Tuning a nanobody against a helix-hairpin-helix protein

The target is a helix-hairpin-helix domain-containing protein from Ferrimonas lipolytica, possibly a single domain of it: MSADKGTTTAAVKAPVSATSKAQSSKNRVNINSASATQLANGLTGIGAKKAQAIVEFRSTHGKFKNINELSKVKGIGAELIAKNIERIAL

The starting nanobody, numbered sequentially along the chain, is: QVQLQESGGGLVQPGGSLRLSCAASGSLGGVAYVGWYRQAPGKQREPVAISDSSGRTHYAEPVKGRFTISRDNAQNKVYLQMNSLKPEDTAVYYCWLLDKGSNGASWGQGTQVTVSS

Folding the sequences together gives this model.
Amino acid sequence: MSADKGTTTAAVKAPVSATSKAQSSKNRVNINSASATQLANGLTGIGAKKAQAIVEFRSTHGKFKNINELSKVKGIGAELIAKNIERIAL
Amino acid sequence: QVQLQESGGGLVQPGGSLRLSCAASGSLGGVAYVGWYRQAPGKQREPVAISDSSGRTHYAEPVKGRFTISRDNAQNKVYLQMNSLKPEDTAVYYCWLLDKGSNGASWGQGTQVTVSS
Repeated sequence: MSADKGTTTAAVKAPVSATSKAQSSKNRVNINSASATQLANGLTGIGAKKAQAIVEFRSTHGKFKNINELSKVKGIGAELIAKNIERIAL
Repeated sequence: QVQLQESGGGLVQPGGSLRLSCAASGSLGGVAYVGWYRQAPGKQREPVAISDSSGRTHYAEPVKGRFTISRDNAQNKVYLQMNSLKPEDTAVYYCWLLDKGSNGASWGQGTQVTVSS
């Protein structure tokens, strides 16, 4: 029985692997489920207008399949994605 | 998952230059972005230079005109040429990439750059 579900900091310290898959969305914003308010609060450089654009995009085009698809949202490009890479979950 | 290893860091005087290298264990052909981040003491990791899949480059404002990202897809290497270095550039520099299908970035272990007289 895995009673230590709250994975210790030791597990975070060692891996060189991608952090989003191995970690839950605790310190991240899920771009497929978060509200516009949650997106604006959790992502740097993304205010109300861009947060609403994310919500509208996934509503009309379907869920994001990967982080790179954020670049299809108007006003969101490589710089904003890179700035938030450690804050994005799917 | 691609493994990344940086090299080329060191101590340099203000106004000097360094060239960072990043060796990738796999092909760079499927990545959406590849680039460099840095983390200065007491600060959060921040992007420095990005090369996107179309070959377009993007730079953080403090390094524009001084830093140049390039890559060699045949050798699966990414470079950061850093010129006119300032004490404010002192940081651990990380190579990173985002695969087109990935839900997260891959990171190198970092290389220290210290700009001090």

All structures and outcomes here come from computation, and none has been checked by experiment.

The first variant carries N103D in the binder's CDR3, and the modelled interface holds level with the starting design, our initial reference. Asparagine and aspartate have nearly the same shape, and both rest against target L90, so the added negative charge appears to matter little. Binder Y37, in the framework, picks up a hydrogen bond to the backbone of target K83 without a clear benefit. The reference stays as it is.

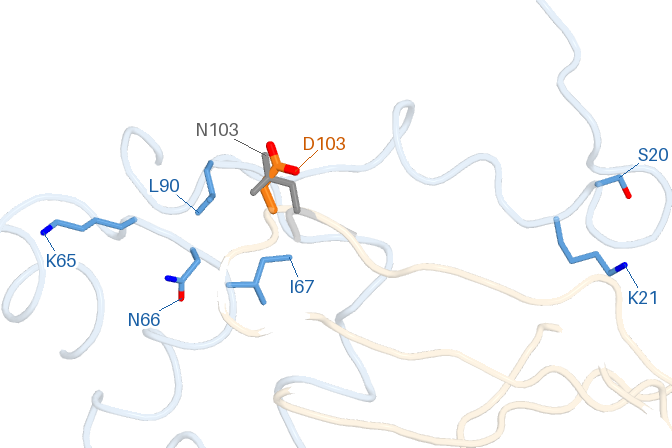
N103D is shown with the old side chain in gray, the new one in orange and target residues, including K65, N66, I67 and L90, in blue. In every panel, a dashed line is a polar contact in that particular model; some don't hold up in repeat predictions, and the text doesn't count them.

G101S, also in CDR3, brings neither a predicted gain nor a loss. Glycine only grazes target N66, in a loop, and serine does the same. Its hydroxyl finds no partner on the target, and the change is dropped.

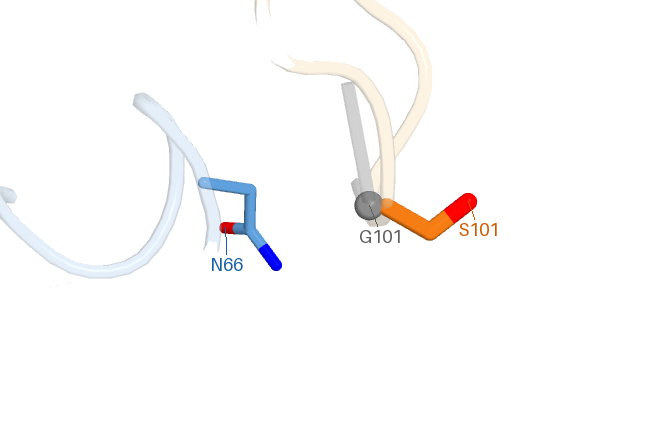
G101S is shown near target N66, with the old binder laid onto the new pose.

With G101L, the modelled interface is again essentially unchanged. Leucine is much larger and hydrophobic, yet it too only brushes target N66. A nonpolar side chain generally helps when it can be buried, and this position seems to offer nowhere to bury one. G101 remains.

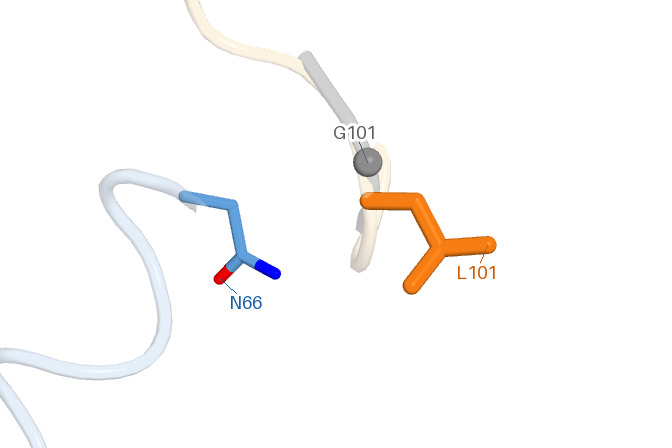
G101L is shown beside target N66.

Y33N, in CDR1, is expected to give a weaker binder. The tyrosine lies against target A78 and I81, a nonpolar patch on a helix. With asparagine, the binder cannot be placed reliably, so there are no new contacts to read. A short polar amide is plausibly a poor cover for that patch, and the change is rejected.

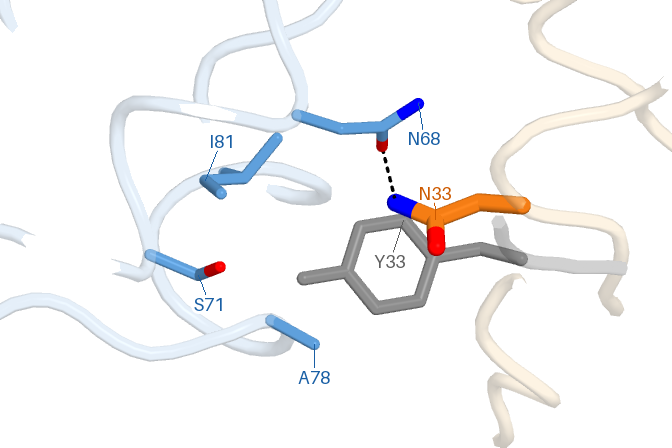
Y33N is shown with target N68, S71, A78 and I81.

K100S leaves the prediction about where it was. This CDR3 residue forms a hydrogen bond to target N66 through its own backbone, and serine keeps it. A main-chain bond can survive the loss of a long, charged side chain, which probably explains the tolerance. The reference keeps K100.

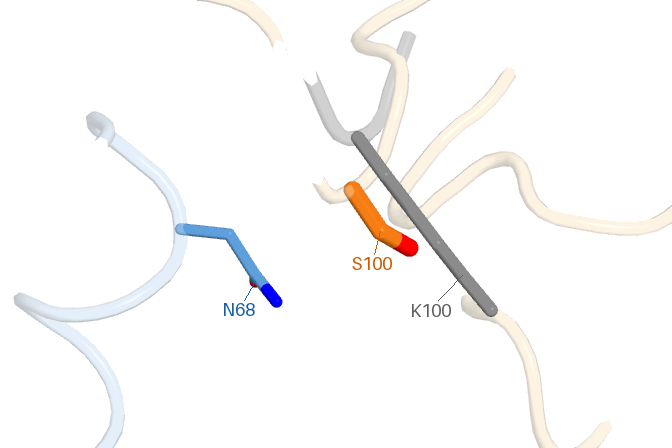
K100S is shown near target N68.

The next variant combines A32L, Y59K and S102Y, and the modelled interface deteriorates sharply. In the reference, A32 of CDR1 sits against target N68, Y59 of CDR2 grazes target E79, and S102 of CDR3 lightly touches target N66 and I67. The variant has no dependable binding position. Leucine or tyrosine may crowd a site suited to a small residue, but the loss cannot be assigned to any one change. All three are discarded.

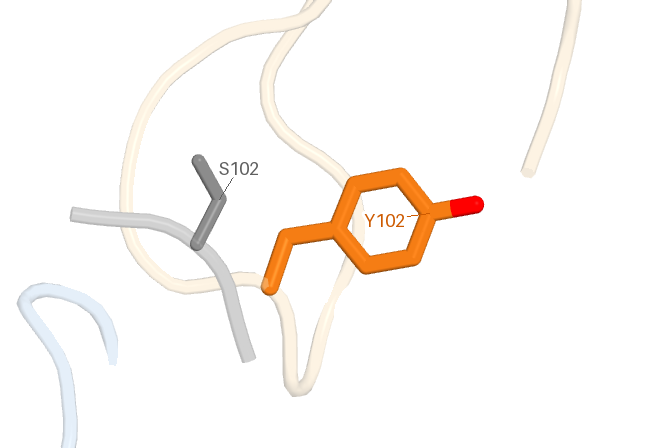
S102Y is shown with no target residue close enough to be drawn.

Y59M, L98V and N103Q together make no appreciable difference to the prediction. Methionine gives up the tyrosine's faint contact with target E79. In CDR3, valine keeps the leucine's hydrophobic contacts with target I67 and I85, while glutamine stays against target L90 and adds a hydrogen bond to the backbone of target K65. Binder Y33 also comes to touch target N68. Small gains and losses may cancel here, and none of the changes is kept.

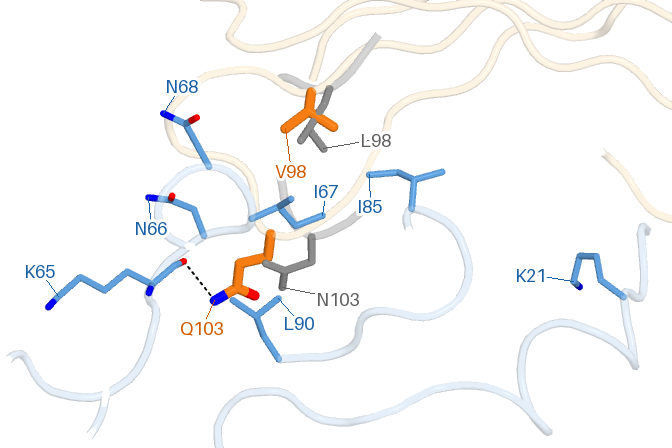
N103Q and L98V are shown with target residues including K65, I67, I85 and L90.

Y33I produces a large predicted gain. Isoleucine contacts the same target residues as tyrosine, A78 and I81, so the difference presumably lies in how well it fits. A compact, branched hydrocarbon may nest against these aliphatic side chains better than a broad ring with a hydroxyl. That reading also agrees with the loss for polar asparagine. This variant becomes the reference.

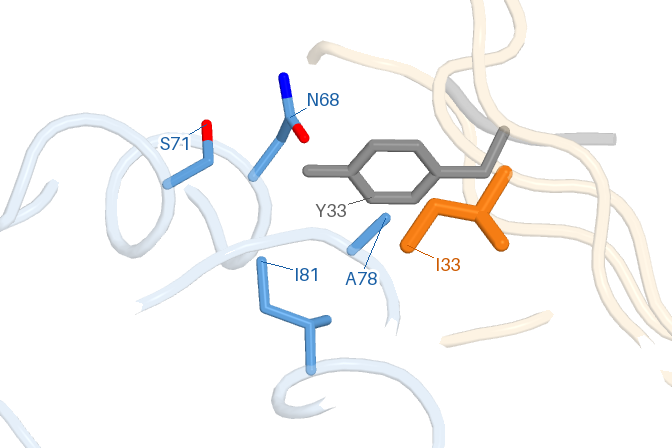
Y33I is shown with target N68, S71, A78 and I81.

With S102G, the modelled interface improves. In the current reference, the backbone of S102 forms a hydrogen bond with the backbone of target I67, and glycine retains it, while binder K100 loses its backbone bond to target N66. The contacts alone do not account for the gain. Glycine can adopt backbone angles that are costly for other residues, so it may ease strain in CDR3. G102 is carried forward alongside I33.

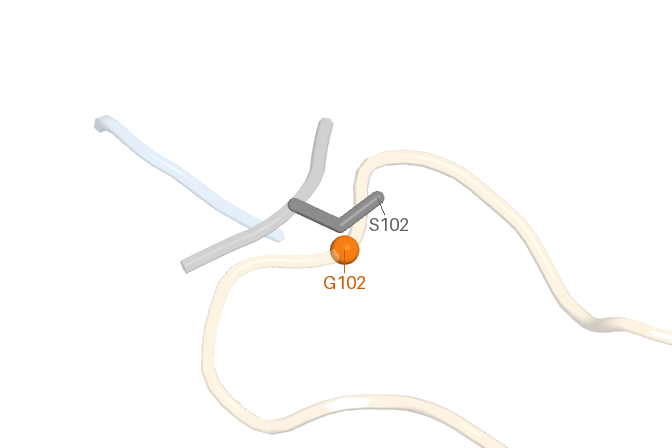
S102G is shown with no target residue near enough to appear.

S54G, in CDR2, is neutral in the prediction. Neither serine nor glycine makes a lasting contact with the target. The binder settles in a somewhat different position, to no clear advantage, and the reference is unchanged.

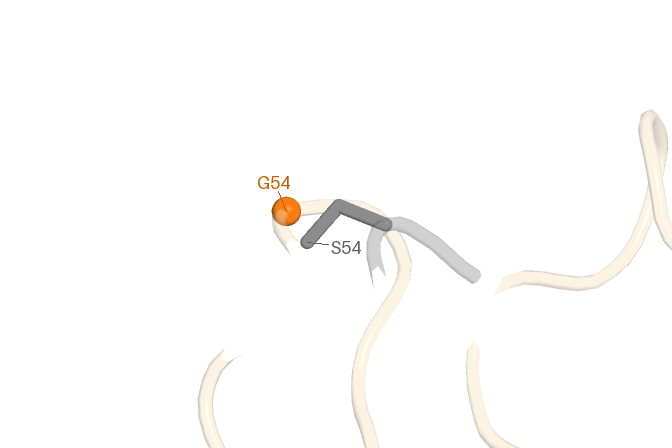
S54G is shown with no target residue within drawing range.

A large predicted loss follows from I50Y in CDR2. Isoleucine covers target A78 and A82, two alanines one helical turn apart. Tyrosine keeps A82 but trades A78 for target E79, and framework P47 of the binder loses its contact with target K83. The ring is probably too large for this spot and disturbs the fit along the helix. I50 stays.

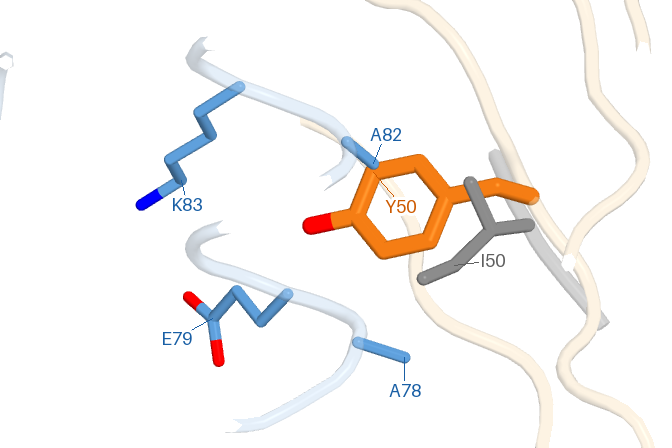
I50Y is shown with target A78, E79, A82 and K83.

For H58R, also in CDR2, the modelled interface neither improves nor deteriorates. Histidine rests against target E79, and so does arginine. Although a positive side chain beside a glutamate could form a salt bridge, none appears. Opposite charges need suitable geometry as well as proximity, and the reference keeps H58.

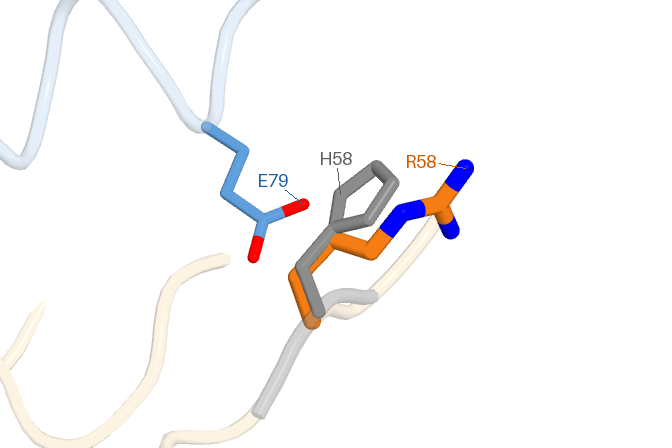
H58R is shown beside target E79.

The D52M variant is expected to be a much weaker binder. This CDR2 aspartate only skims target A78, whereas methionine makes fuller contact with it, and binder K100 regains its backbone bond to target N66. These added contacts do not explain the loss. The longer side chain may crowd the patch already covered by binder I33 and I50, or the aspartate may help shape its own loop. The change is rejected.

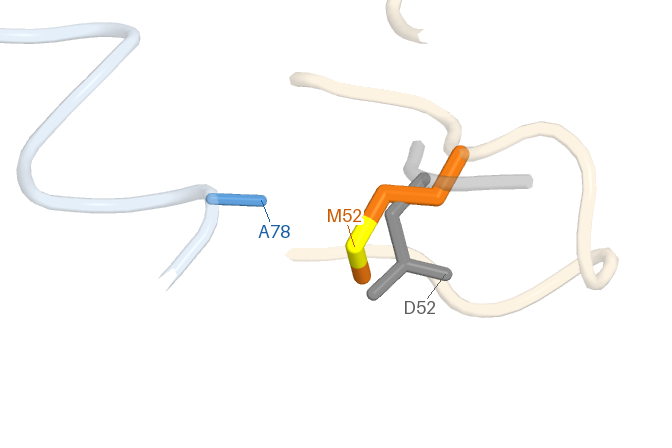
D52M is shown next to target A78.

With A32N, the modelled interface deteriorates markedly. Both alanine and asparagine lie against target N68, and the variant adds a hydrogen bond from the backbone of binder D99 to that same residue. The new amide itself forms no hydrogen bond with the target, so it may simply be too bulky for a close approach. The earlier loss in the variant containing A32L is consistent with this, although other changes were involved there. A32 is retained.

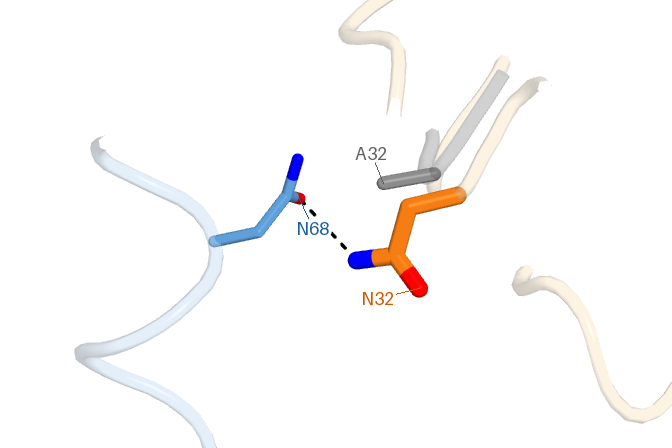
A32N is shown beside target N68.

Combining L98F, N103Q and G104K in CDR3 gives a heavy predicted loss. In the reference, L98 nestles against target I67, N68 and I85, N103 meets target L90, and G104 just reaches target I67. No trustworthy arrangement emerges for the variant. N103Q was tolerated in an earlier combination, which casts more suspicion on the bulkier phenylalanine or the replaced glycine, but neither is isolated. The set is dropped.

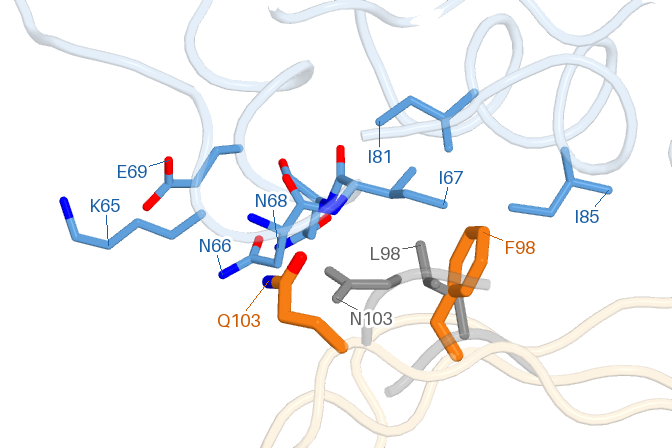
L98F and N103Q are shown with target residues including I67, N68 and I85, with the variant laid onto the earlier design's pose.

S54G, D99Y and N103T together yield a predicted gain. Binder positions 54 and 99 have no persistent target contact before or after, threonine takes over the asparagine's contact with target L90, and binder L98 loses touch with target I85. Nothing in these contacts clearly explains the improvement. S54G alone was neutral, so the CDR3 changes are likelier contributors, perhaps through loop shape or a better match between threonine's methyl group and the leucine. No single change can be credited, and all three enter the new reference.

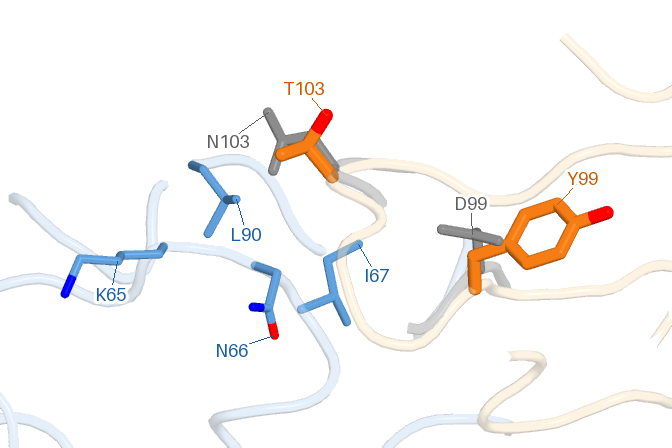
N103T and D99Y are shown with target K65, N66, I67 and L90.

G101K has no clear effect on the modelled interface. Lysine makes only the glancing contact with target N66 that glycine does. Polar, hydrophobic and now positively charged replacements have all been neutral, suggesting that a side chain here stays largely outside the interface. The reference keeps its glycine.

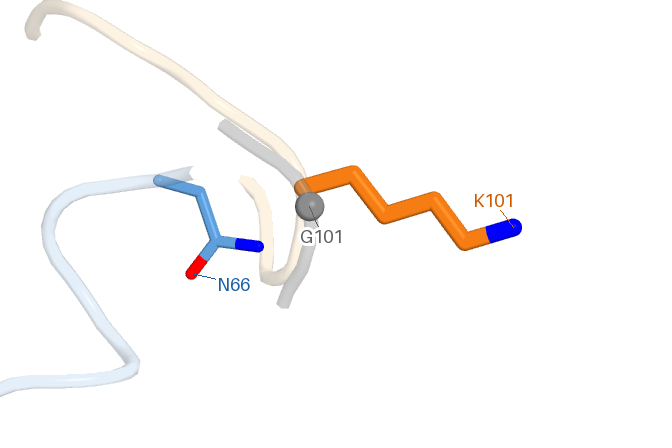
G101K is shown near target N66.

The prediction also holds steady for A105P in CDR3. Alanine and proline both supply a small nonpolar surface against target I85. Proline restricts the backbone, but the loop evidently accommodates that here. With no advantage, the change is not kept.

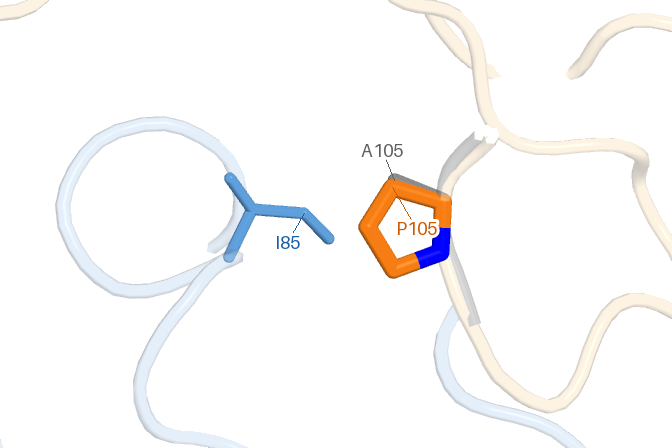
A105P is shown against target I85.

With G104P, one residue earlier, the predicted loss is large. Glycine's slight contact with target I67 disappears and the binder moves on the target. Binder G102 loses its backbone bond with target I67, binder Y37 loses its bond to the backbone of target K83, and binder W96 leaves target A82. New backbone bonds from binder K100 to target N68 and from binder G101 to target N66 do not compensate. The loop probably needs a conformation at 104 that proline cannot adopt, and G104 stays.

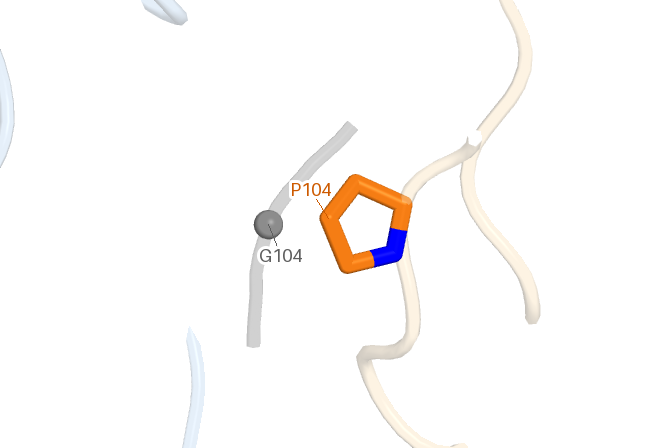
G104P is shown with the old binder laid onto the new pose and no target residue close enough to be drawn.

The best design overall carries Y33I, S54G, D99Y, S102G and N103T. It is expected to be a much stronger binder than the start, and its interface is predicted with confidence. Its sequence is: QVQLQESGGGLVQPGGSLRLSCAASGSLGGVAIVGWYRQAPGKQREPVAISDSGGRTHYAEPVKGRFTISRDNAQNKVYLQMNSLKPEDTAVYYCWLLYKGGTGASWGQGTQVTVSS

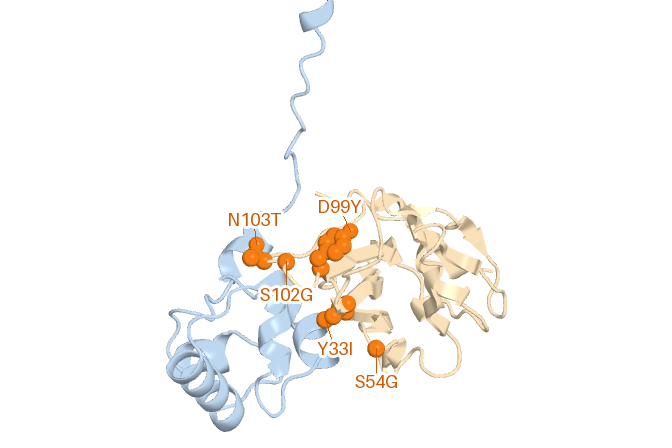
The whole final complex is shown with the target in pale blue, the binder in pale orange and the side chains that differ from the start as orange spheres.

For this target, the predictions favor closely fitted nonpolar side chains over the helical surface formed by target A78, I81, A82 and I85. Binder I33 covers A78 and I81, and binder I50 covers A78 and A82. Isoleucine suits both positions better than tyrosine, and polar asparagine is disfavored at 33. Binder W96, A105, W107 and Y37 gather around target I85. Y37 also bonds to the backbone of target A82 and K83, binder P47 touches target K83, and binder R45 forms a salt bridge with target E86. Apart from A105, these surrounding residues were never varied, so their importance is inferred from contacts alone.

Around target N66, I67 and N68, the predictions favor backbone hydrogen bonds and modest side chains. In the final model, binder K100 bonds through its backbone to target N66, and binder G102 pairs with the backbone of target I67. Glycine is preferred at binder positions 102 and 104, alanine at 32, and an aliphatic residue such as leucine appears to suit 98. Threonine at 103 serves against target L90, while positions 54, 58, 100 and 101 tolerate the replacements tried. The changes to avoid in these models are added bulk at 32, 50 or 52 and proline at 104, and an extra contact or hydrogen bond is not by itself a sign of a better design.